# Substitutions in a minibinder against a Streptomyces TriTu family immunity protein

Target sequence: MTIFEGDHQPPNLPDALTTWFAKNDEVLRTRGITAELRHSPEDGRLKNSAWLTMEAGNRVAQITVWNSGEAELDFVDLGSGDNRPEHRDLKTEQELHALVGSILDWIVLGTNG

Starting binder sequence: SLTPVEIFPAVVSEMIEVLKKFGPGNPEAIKALEKIIDENKGEDSDEALAAISLLEAIVRRLKQ

Structure prediction before any mutation:
């Protein structure tokens, strides 16, 4: 099986996150997870971003992604007041989906006691 | 660049200080977080907008 060599640039993470959220927002809501997706303004800026904020119970997390391939994560536990910032460079949409899944696992652990 | 990275951590650090100062469930935490949101509303960088979204989500949870 031939792997394409023409994909030398990072994936368009804001588009990928948008597509993921569109497919998953009702499942998240049914699971009691409040999520909101926002985008950088469409005013001609060269870099574009999107961020997904997820919350349930005492936990809030946010992933911000740029079309450069960079992602910034924040995990906030409201009970302890602790925050865990993380930075990633994502190479594939699969890595993005896995990362969002791990954030949701962390969120759910805070609700299932 | 360093500036966008610096804006988000600075707002988050201020948020952490509020949560630790007042503790969970303290209505003064909500007021302090809303002040941070207001202080940053004039910014239009991706990092400032994302930080505001995070703080707004936290305020929503604290009000519940």
């Amino acid at each position: 099986m031939t792997i394409f060599e023409g994909d030398h640039q990072p994936p368009n993470l804001p588009d990928a996150l948008t597509t993921w959220f569109a497919k998953n927002d009702e499942v998240l809501r049914t699971r009691g997870i409040t999520a909101e997706l926002r985008h950088s303004p469409e005013d001609g800026r060269l870099k574009n971003s999107a961020w997904l904020t997820m919350e349930a119970g005492n936990r809030v997390a946010q992933i911000t992604v740029w079309n450069s391939g960079e992602a910034e994560l924040d995990f906030v536990d409201l009970g302890s007041g602790d925050n865990r910032p993380e930075h990633r460079d994502l190479k594939t949409e699969q890595e993005l989906h896995a990362l969002v899944g791990s954030i949701l696992d962390w969120i759910v652990l805070g609700t299932n006691g | 660049s360093l500036t966008p990275v610096e804006i988000f951590p600075a707002v988050v650090s201020e948020m952490i200080e509020v949560l630790k100062k007042f503790g969970p469930g303290n209505p003064e935490a909500i007021k302090a977080l809303e002040k941070i949101i207001d202080e940053n509303k004039g910014e239009d960088s991706d990092e400032a907008l994302a930080a505001i979204s995070l703080l707004e989500a936290i305020v929503r949870r604290l009000k519940q």

The site lay on the target's β-strands and adjoining loops. Helix 3 of the 64-residue binder ran from target Arg45 and Trp51, past Gln62, to Glu55 and a hydrophobic patch of Val60, Val76 and Leu78. Binder helix 1 made peripheral contacts.

All structures and outcomes were computed rather than measured, so every binding effect is a prediction. Each step modified the working design, the best binder up to that point.

## Step 1: F8K, I58L, R61K

Binder Phe8 had no stable partner, Ile58 covered the hydrophobic patch, and Arg61 paired with target Glu55. Predicted binding was essentially unchanged, and the working design stood. Leu58 and Lys61 preserved those roles, while Lys8 reached target Gln62, Thr64 and Asp74. Polar contacts lost elsewhere may have offset that gain.

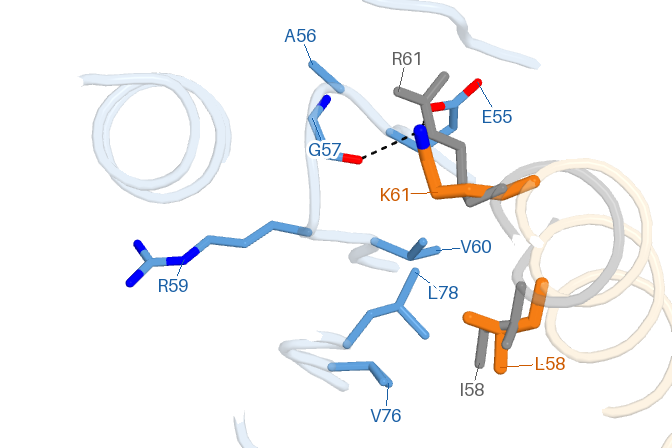
R61K and I58L (old side chains gray, new orange) beside target Glu55, Val76 and Leu78 (blue). These views use one predicted model apiece and draw its polar contacts as dashes; the text counts only contacts that most of the models share.

## Step 2: V5R, E17A, L49K

Binder Leu49 touched target Pro41 and Trp51; Val5 and Glu17 lacked lasting contacts. The variant outperformed in silico and became the working design. Lys49 kept only Trp51, and binder Asp46 settled against target Ser40 and Trp51. That shift may have helped, though Arg5 and Ala17 could have contributed without direct contact.

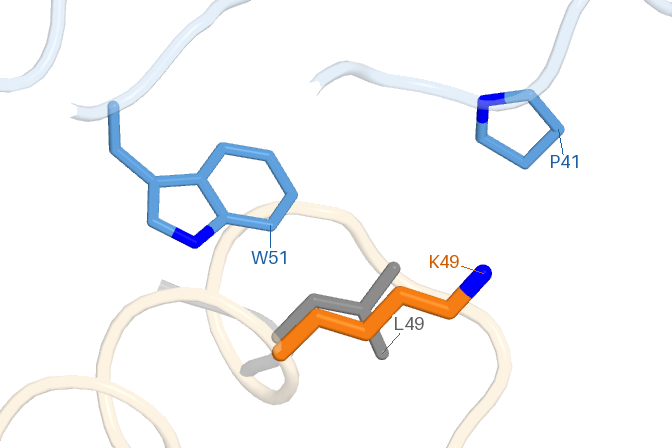
L49K beside target Pro41 and Trp51.

## Step 3: M15F, A57H, I58F

Binder Met15 touched target Val76, Ala57 grazed Thr53, Glu55 and Val60, and Ile58 covered the hydrophobic patch. Computed binding went down sharply, and the substitutions were discarded. The binder could not be placed reliably, so crowding by the new rings is only a conjecture.

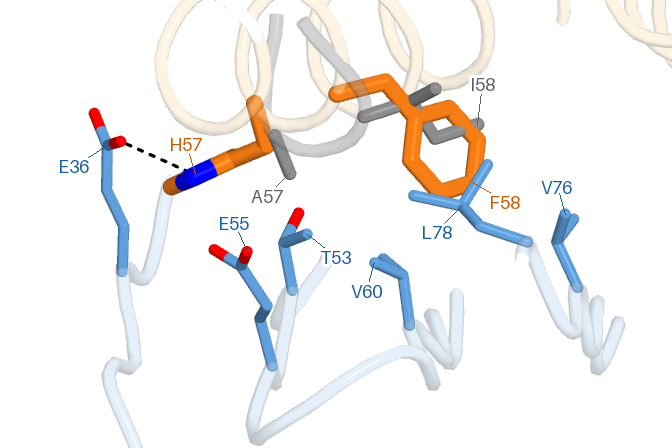
I58F and A57H with target Thr53, Glu55, Val60 and Val76.

## Step 4: P24I, D46P

Binder Pro24 skimmed target Leu78, while Asp46 formed a salt bridge with Arg45 and a hydrogen bond with Ser49. The variant was comparable by the score and was not adopted. Ile24 rested on Leu78, and Pro46 on target Ser40, Arg45 and Trp51, so packing perhaps compensated for the missing polar bonds.

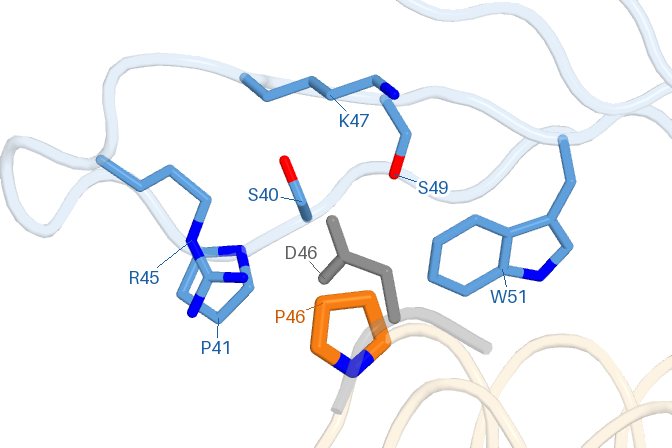
D46P among target Ser40, Arg45, Ser49 and Trp51.

## Step 5: L19E, A57L, L62A

Binder Leu19 met target Gly81, while Ala57 lightly contacted Thr53, Glu55 and Val60, and Leu62 brushed Leu78. This much poorer predicted binder was set aside. Leu57 pressed against Thr53 and Glu55, but Glu19 and Ala62 disengaged. Lost hydrophobic cover or excess bulk at position 57 could have been responsible.

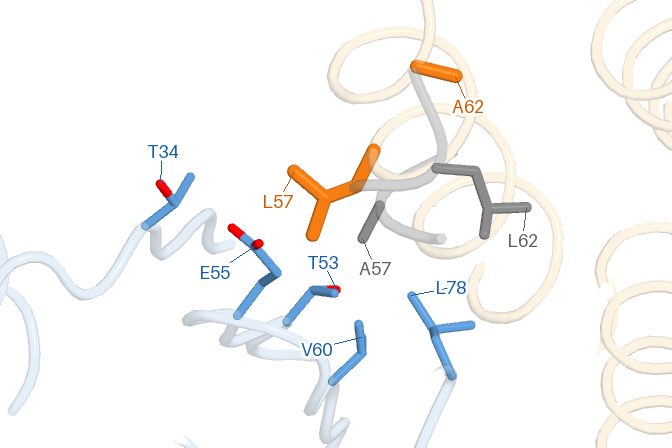
A57L and L62A with target Thr53, Glu55 and Leu78.

## Step 6: D46E, S53Q, L62Y

Binder Asp46 bonded to target Arg45 and Ser49, Ser53 hydrogen-bonded to Trp51, and Leu62 grazed Leu78. Predicted binding was far weaker, and nothing was retained. All the replacements were larger, but no dependable model of the complex emerged to explain the result.

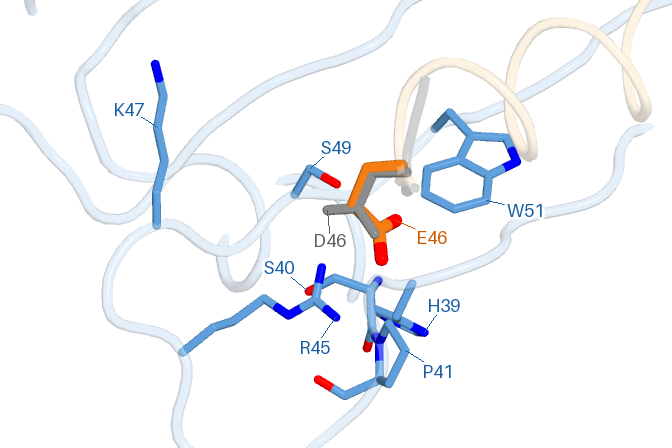
D46E overlaid on the earlier design's pose, near target Ser40, Arg45 and Ser49.

## Step 7: D46H, K49M, A57H

Binder Asp46 paired with target Arg45, Lys49 lay against Trp51, and Ala57 skimmed Thr53, Glu55 and Val60. Markedly inferior by the score, the variant was dropped. His46 lost the salt bridge, Met49 added target Pro41, and His57 contacted Thr53 and Glu55. Binder Arg60 stopped pairing with Glu55, possibly because His57 intruded.

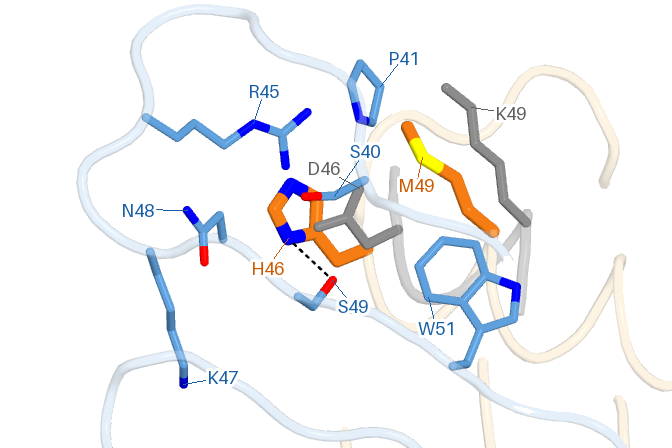
D46H and K49M with target Pro41, Arg45, Ser49 and Trp51.

## Step 8: I36M, K49L

Binder Ile36, in helix 2, had no stable target contact, and Lys49 touched target Trp51. The variant underperformed in silico and was not kept. Leu49 regained target Pro41, while binder Asp46 left Ser40 and Trp51. This reversal of step 2 suggested a preference for lysine over leucine, although I36M confounded the comparison.

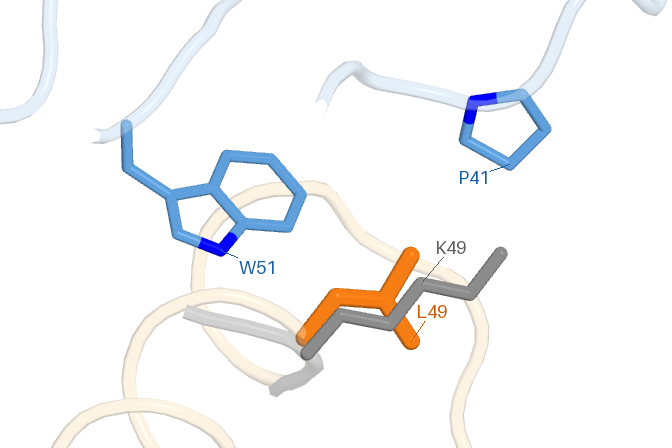
K49L beside target Pro41 and Trp51.

## Step 9: R60A, R61G, L62V

Both binder arginines paired with target Glu55; Arg61 also engaged Ala56, Gly57 and Leu78, which binder Leu62 brushed. Computed binding went down steeply, leaving the working design in place. Val62 met Leu78, but Ala60 and Gly61 made little or no contact, probably loosening this end of helix 3.

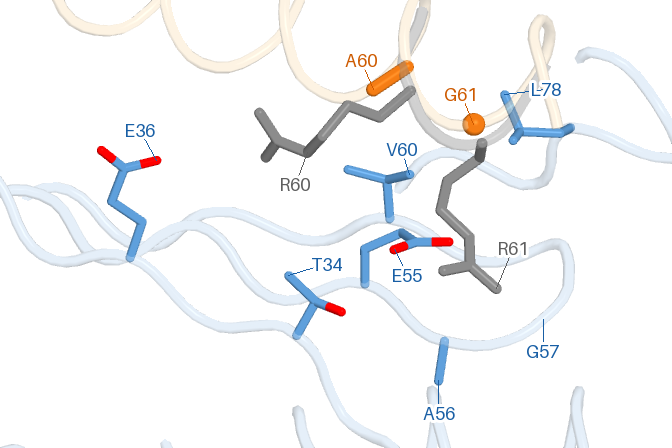
R61G and R60A with target Glu55, Gly57 and Leu78.

## Step 10: P9R, D44T

Neither binder Pro9, in helix 1, nor Asp44, in a loop, contacted the target consistently. Predicted binding was stronger, and both substitutions were carried forward. Arg9 formed salt bridges with target Glu72 and Asp74, while Thr44 remained free. Charge complementarity was a likely contributor, and removing proline may also have steadied the helix.

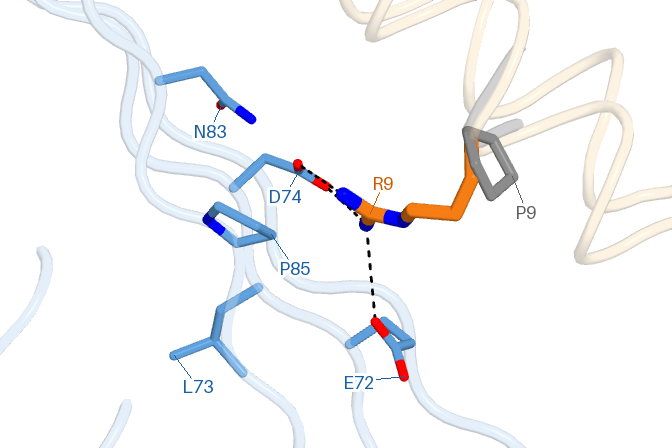
P9R beside target Glu72 and Asp74.

## Step 11: F8G, S53D, I58M

Binder Phe8 now rested on target Asp74, Ser53 hydrogen-bonded to Trp51, and Ile58 covered the hydrophobic patch. The result was a poorer predicted binder and was discarded. Asp53 added a salt bridge to target Arg38 and Met58 held the patch, but Gly8 lost contact. Losing the aromatic ring may have outweighed the new pairing.

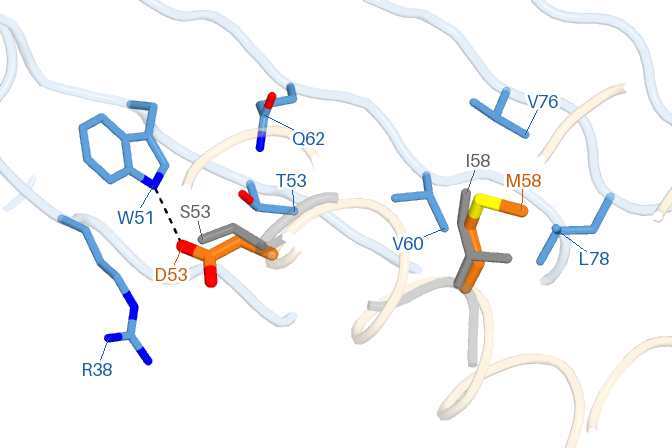
S53D and I58M with target Arg38, Trp51, Val76 and Leu78.

## Step 12: R9H, L19Y

Binder Arg9 paired with target Glu72 and Asp74, and Leu19 touched Gly81. The variant underperformed badly in silico and was dropped. His9 hydrogen-bonded to target Asp74 and Asn83, while Tyr19 found no stable partner. A shorter, mostly neutral histidine probably could not replace the salt bridges, though L19Y may have shared responsibility.

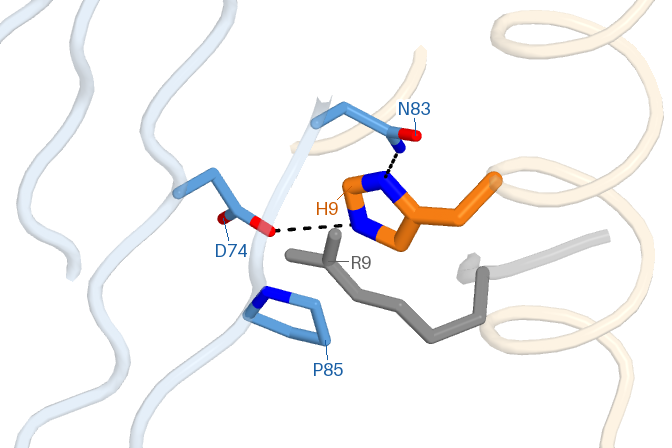
R9H near target Asp74, Asn83 and Pro85, with the old binder overlaid on the new pose.

## Step 13: F8V, K49N, R61G

Binder Phe8 contacted target Asp74, Lys49 met Trp51, and Arg61 engaged Glu55 through Gly57 and Leu78. By the score the variant was far inferior, so the working design stood. Asn49 retained Trp51, but Val8 and Gly61 scarcely reached their partners, suggesting that these side chains were too small.

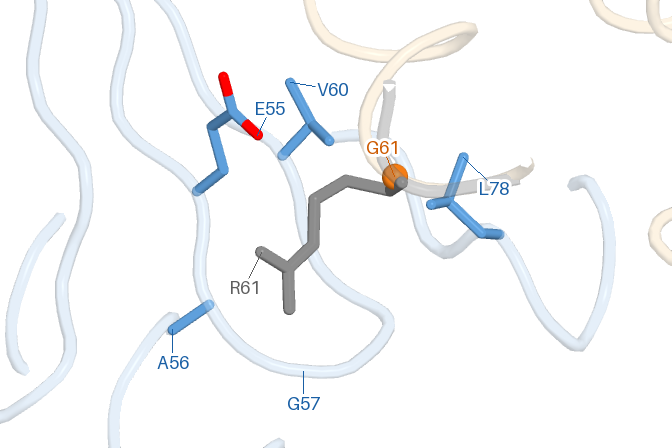
R61G beside target Glu55, Ala56, Gly57 and Leu78.

## Step 14: D46K, E47H, R60H

Binder Asp46 bonded to target Ser40, Arg45 and Ser49, Glu47 touched Trp66, and Arg60 paired with Glu55. Predicted binding was much weaker, and the set was rejected. His47 kept Trp66, but Lys46 merely leaned on target Ser40 and Pro41, and His60 grazed Glu55. Losing polar bonds at both ends of helix 3 plausibly explained the decline.

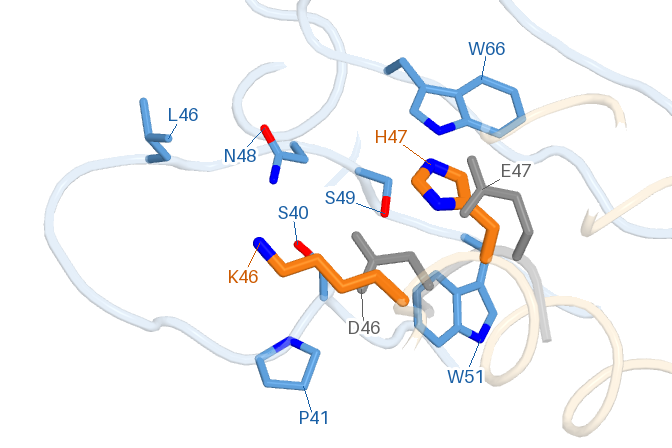
D46K and E47H with target Ser40, Pro41 and Trp66.

## Step 15: M15G, S53D, I58M

Binder Met15 only brushed target Val76, Ser53 hydrogen-bonded to Trp51, and Ile58 covered the hydrophobic patch. Computed binding went up, and this became the working design. Asp53 kept Trp51 and paired with target Arg38 despite nearby Glu36, while Met58 held Val76 and Leu78. Gly15 made no contact, but binder Ile16 reached Val76. Step 11 differed only in where glycine was placed, implying that Met15 was more dispensable than Phe8.

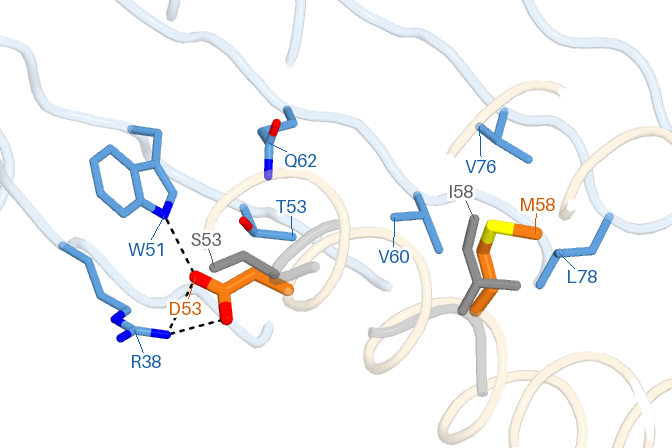
S53D and I58M with target Arg38, Trp51, Val76 and Leu78.

## Step 16: L54I, R61I

Binder Leu54 touched target Val60, Gln62 and Asp74, while Arg61 engaged Glu55 through Gly57 and Leu78. Predicted binding hardly changed, and neither substitution was kept. Ile54 retained only Gln62, and Ile61 lay against target Gly57, Asn58 and Leu78. Packing at position 61 may therefore have mattered more than charge.

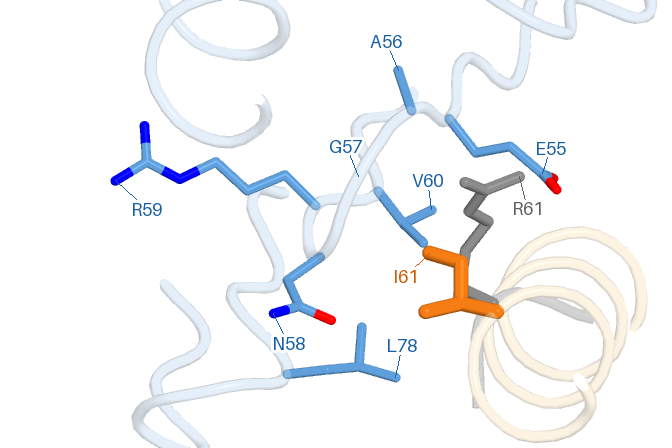
R61I beside target Glu55, Gly57, Asn58 and Leu78.

## Final design and interface preferences

The best design came from step 15 and was a far better predicted binder than the start. It carried V5R, P9R, M15G, E17A, D44T, L49K, S53D and I58M.

Final sequence: SLTPREIFRAVVSEGIAVLKKFGPGNPEAIKALEKIIDENKGETSDEAKAAIDLLEAMVRRLKQ

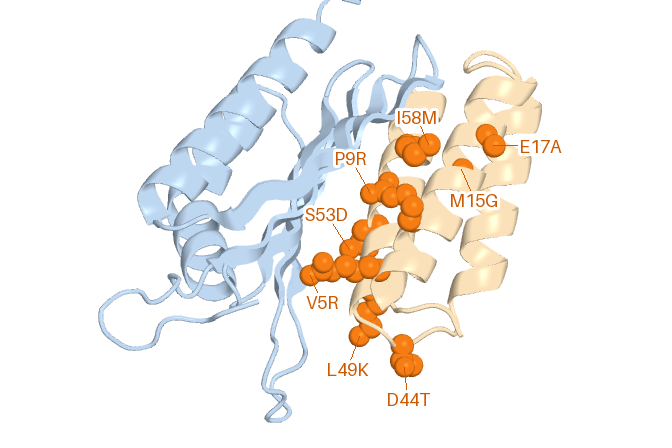
The final complex, with the target pale blue, the binder pale orange and side chains differing from the start as orange spheres.

Because substitutions came in groups, preferences at single positions remain inferences. The predictions favor a helix 3 with a compact residue at 46 near target Arg45, lysine at 49 against Trp51, and aspartate or serine at 53. Nonpolar residues at binder positions 54 and 58 suit the hydrophobic patch, followed by arginine at 60 for target Glu55 and a substantial side chain at 61. On helix 1, they favor a large residue at 8, arginine at 9 facing target Asp74, and aliphatic residues at 16 and 19.

They disfavor enlarging binder positions 46 or 57, placing glycine at 8 or 61, and replacing Leu19 with glutamate or tyrosine.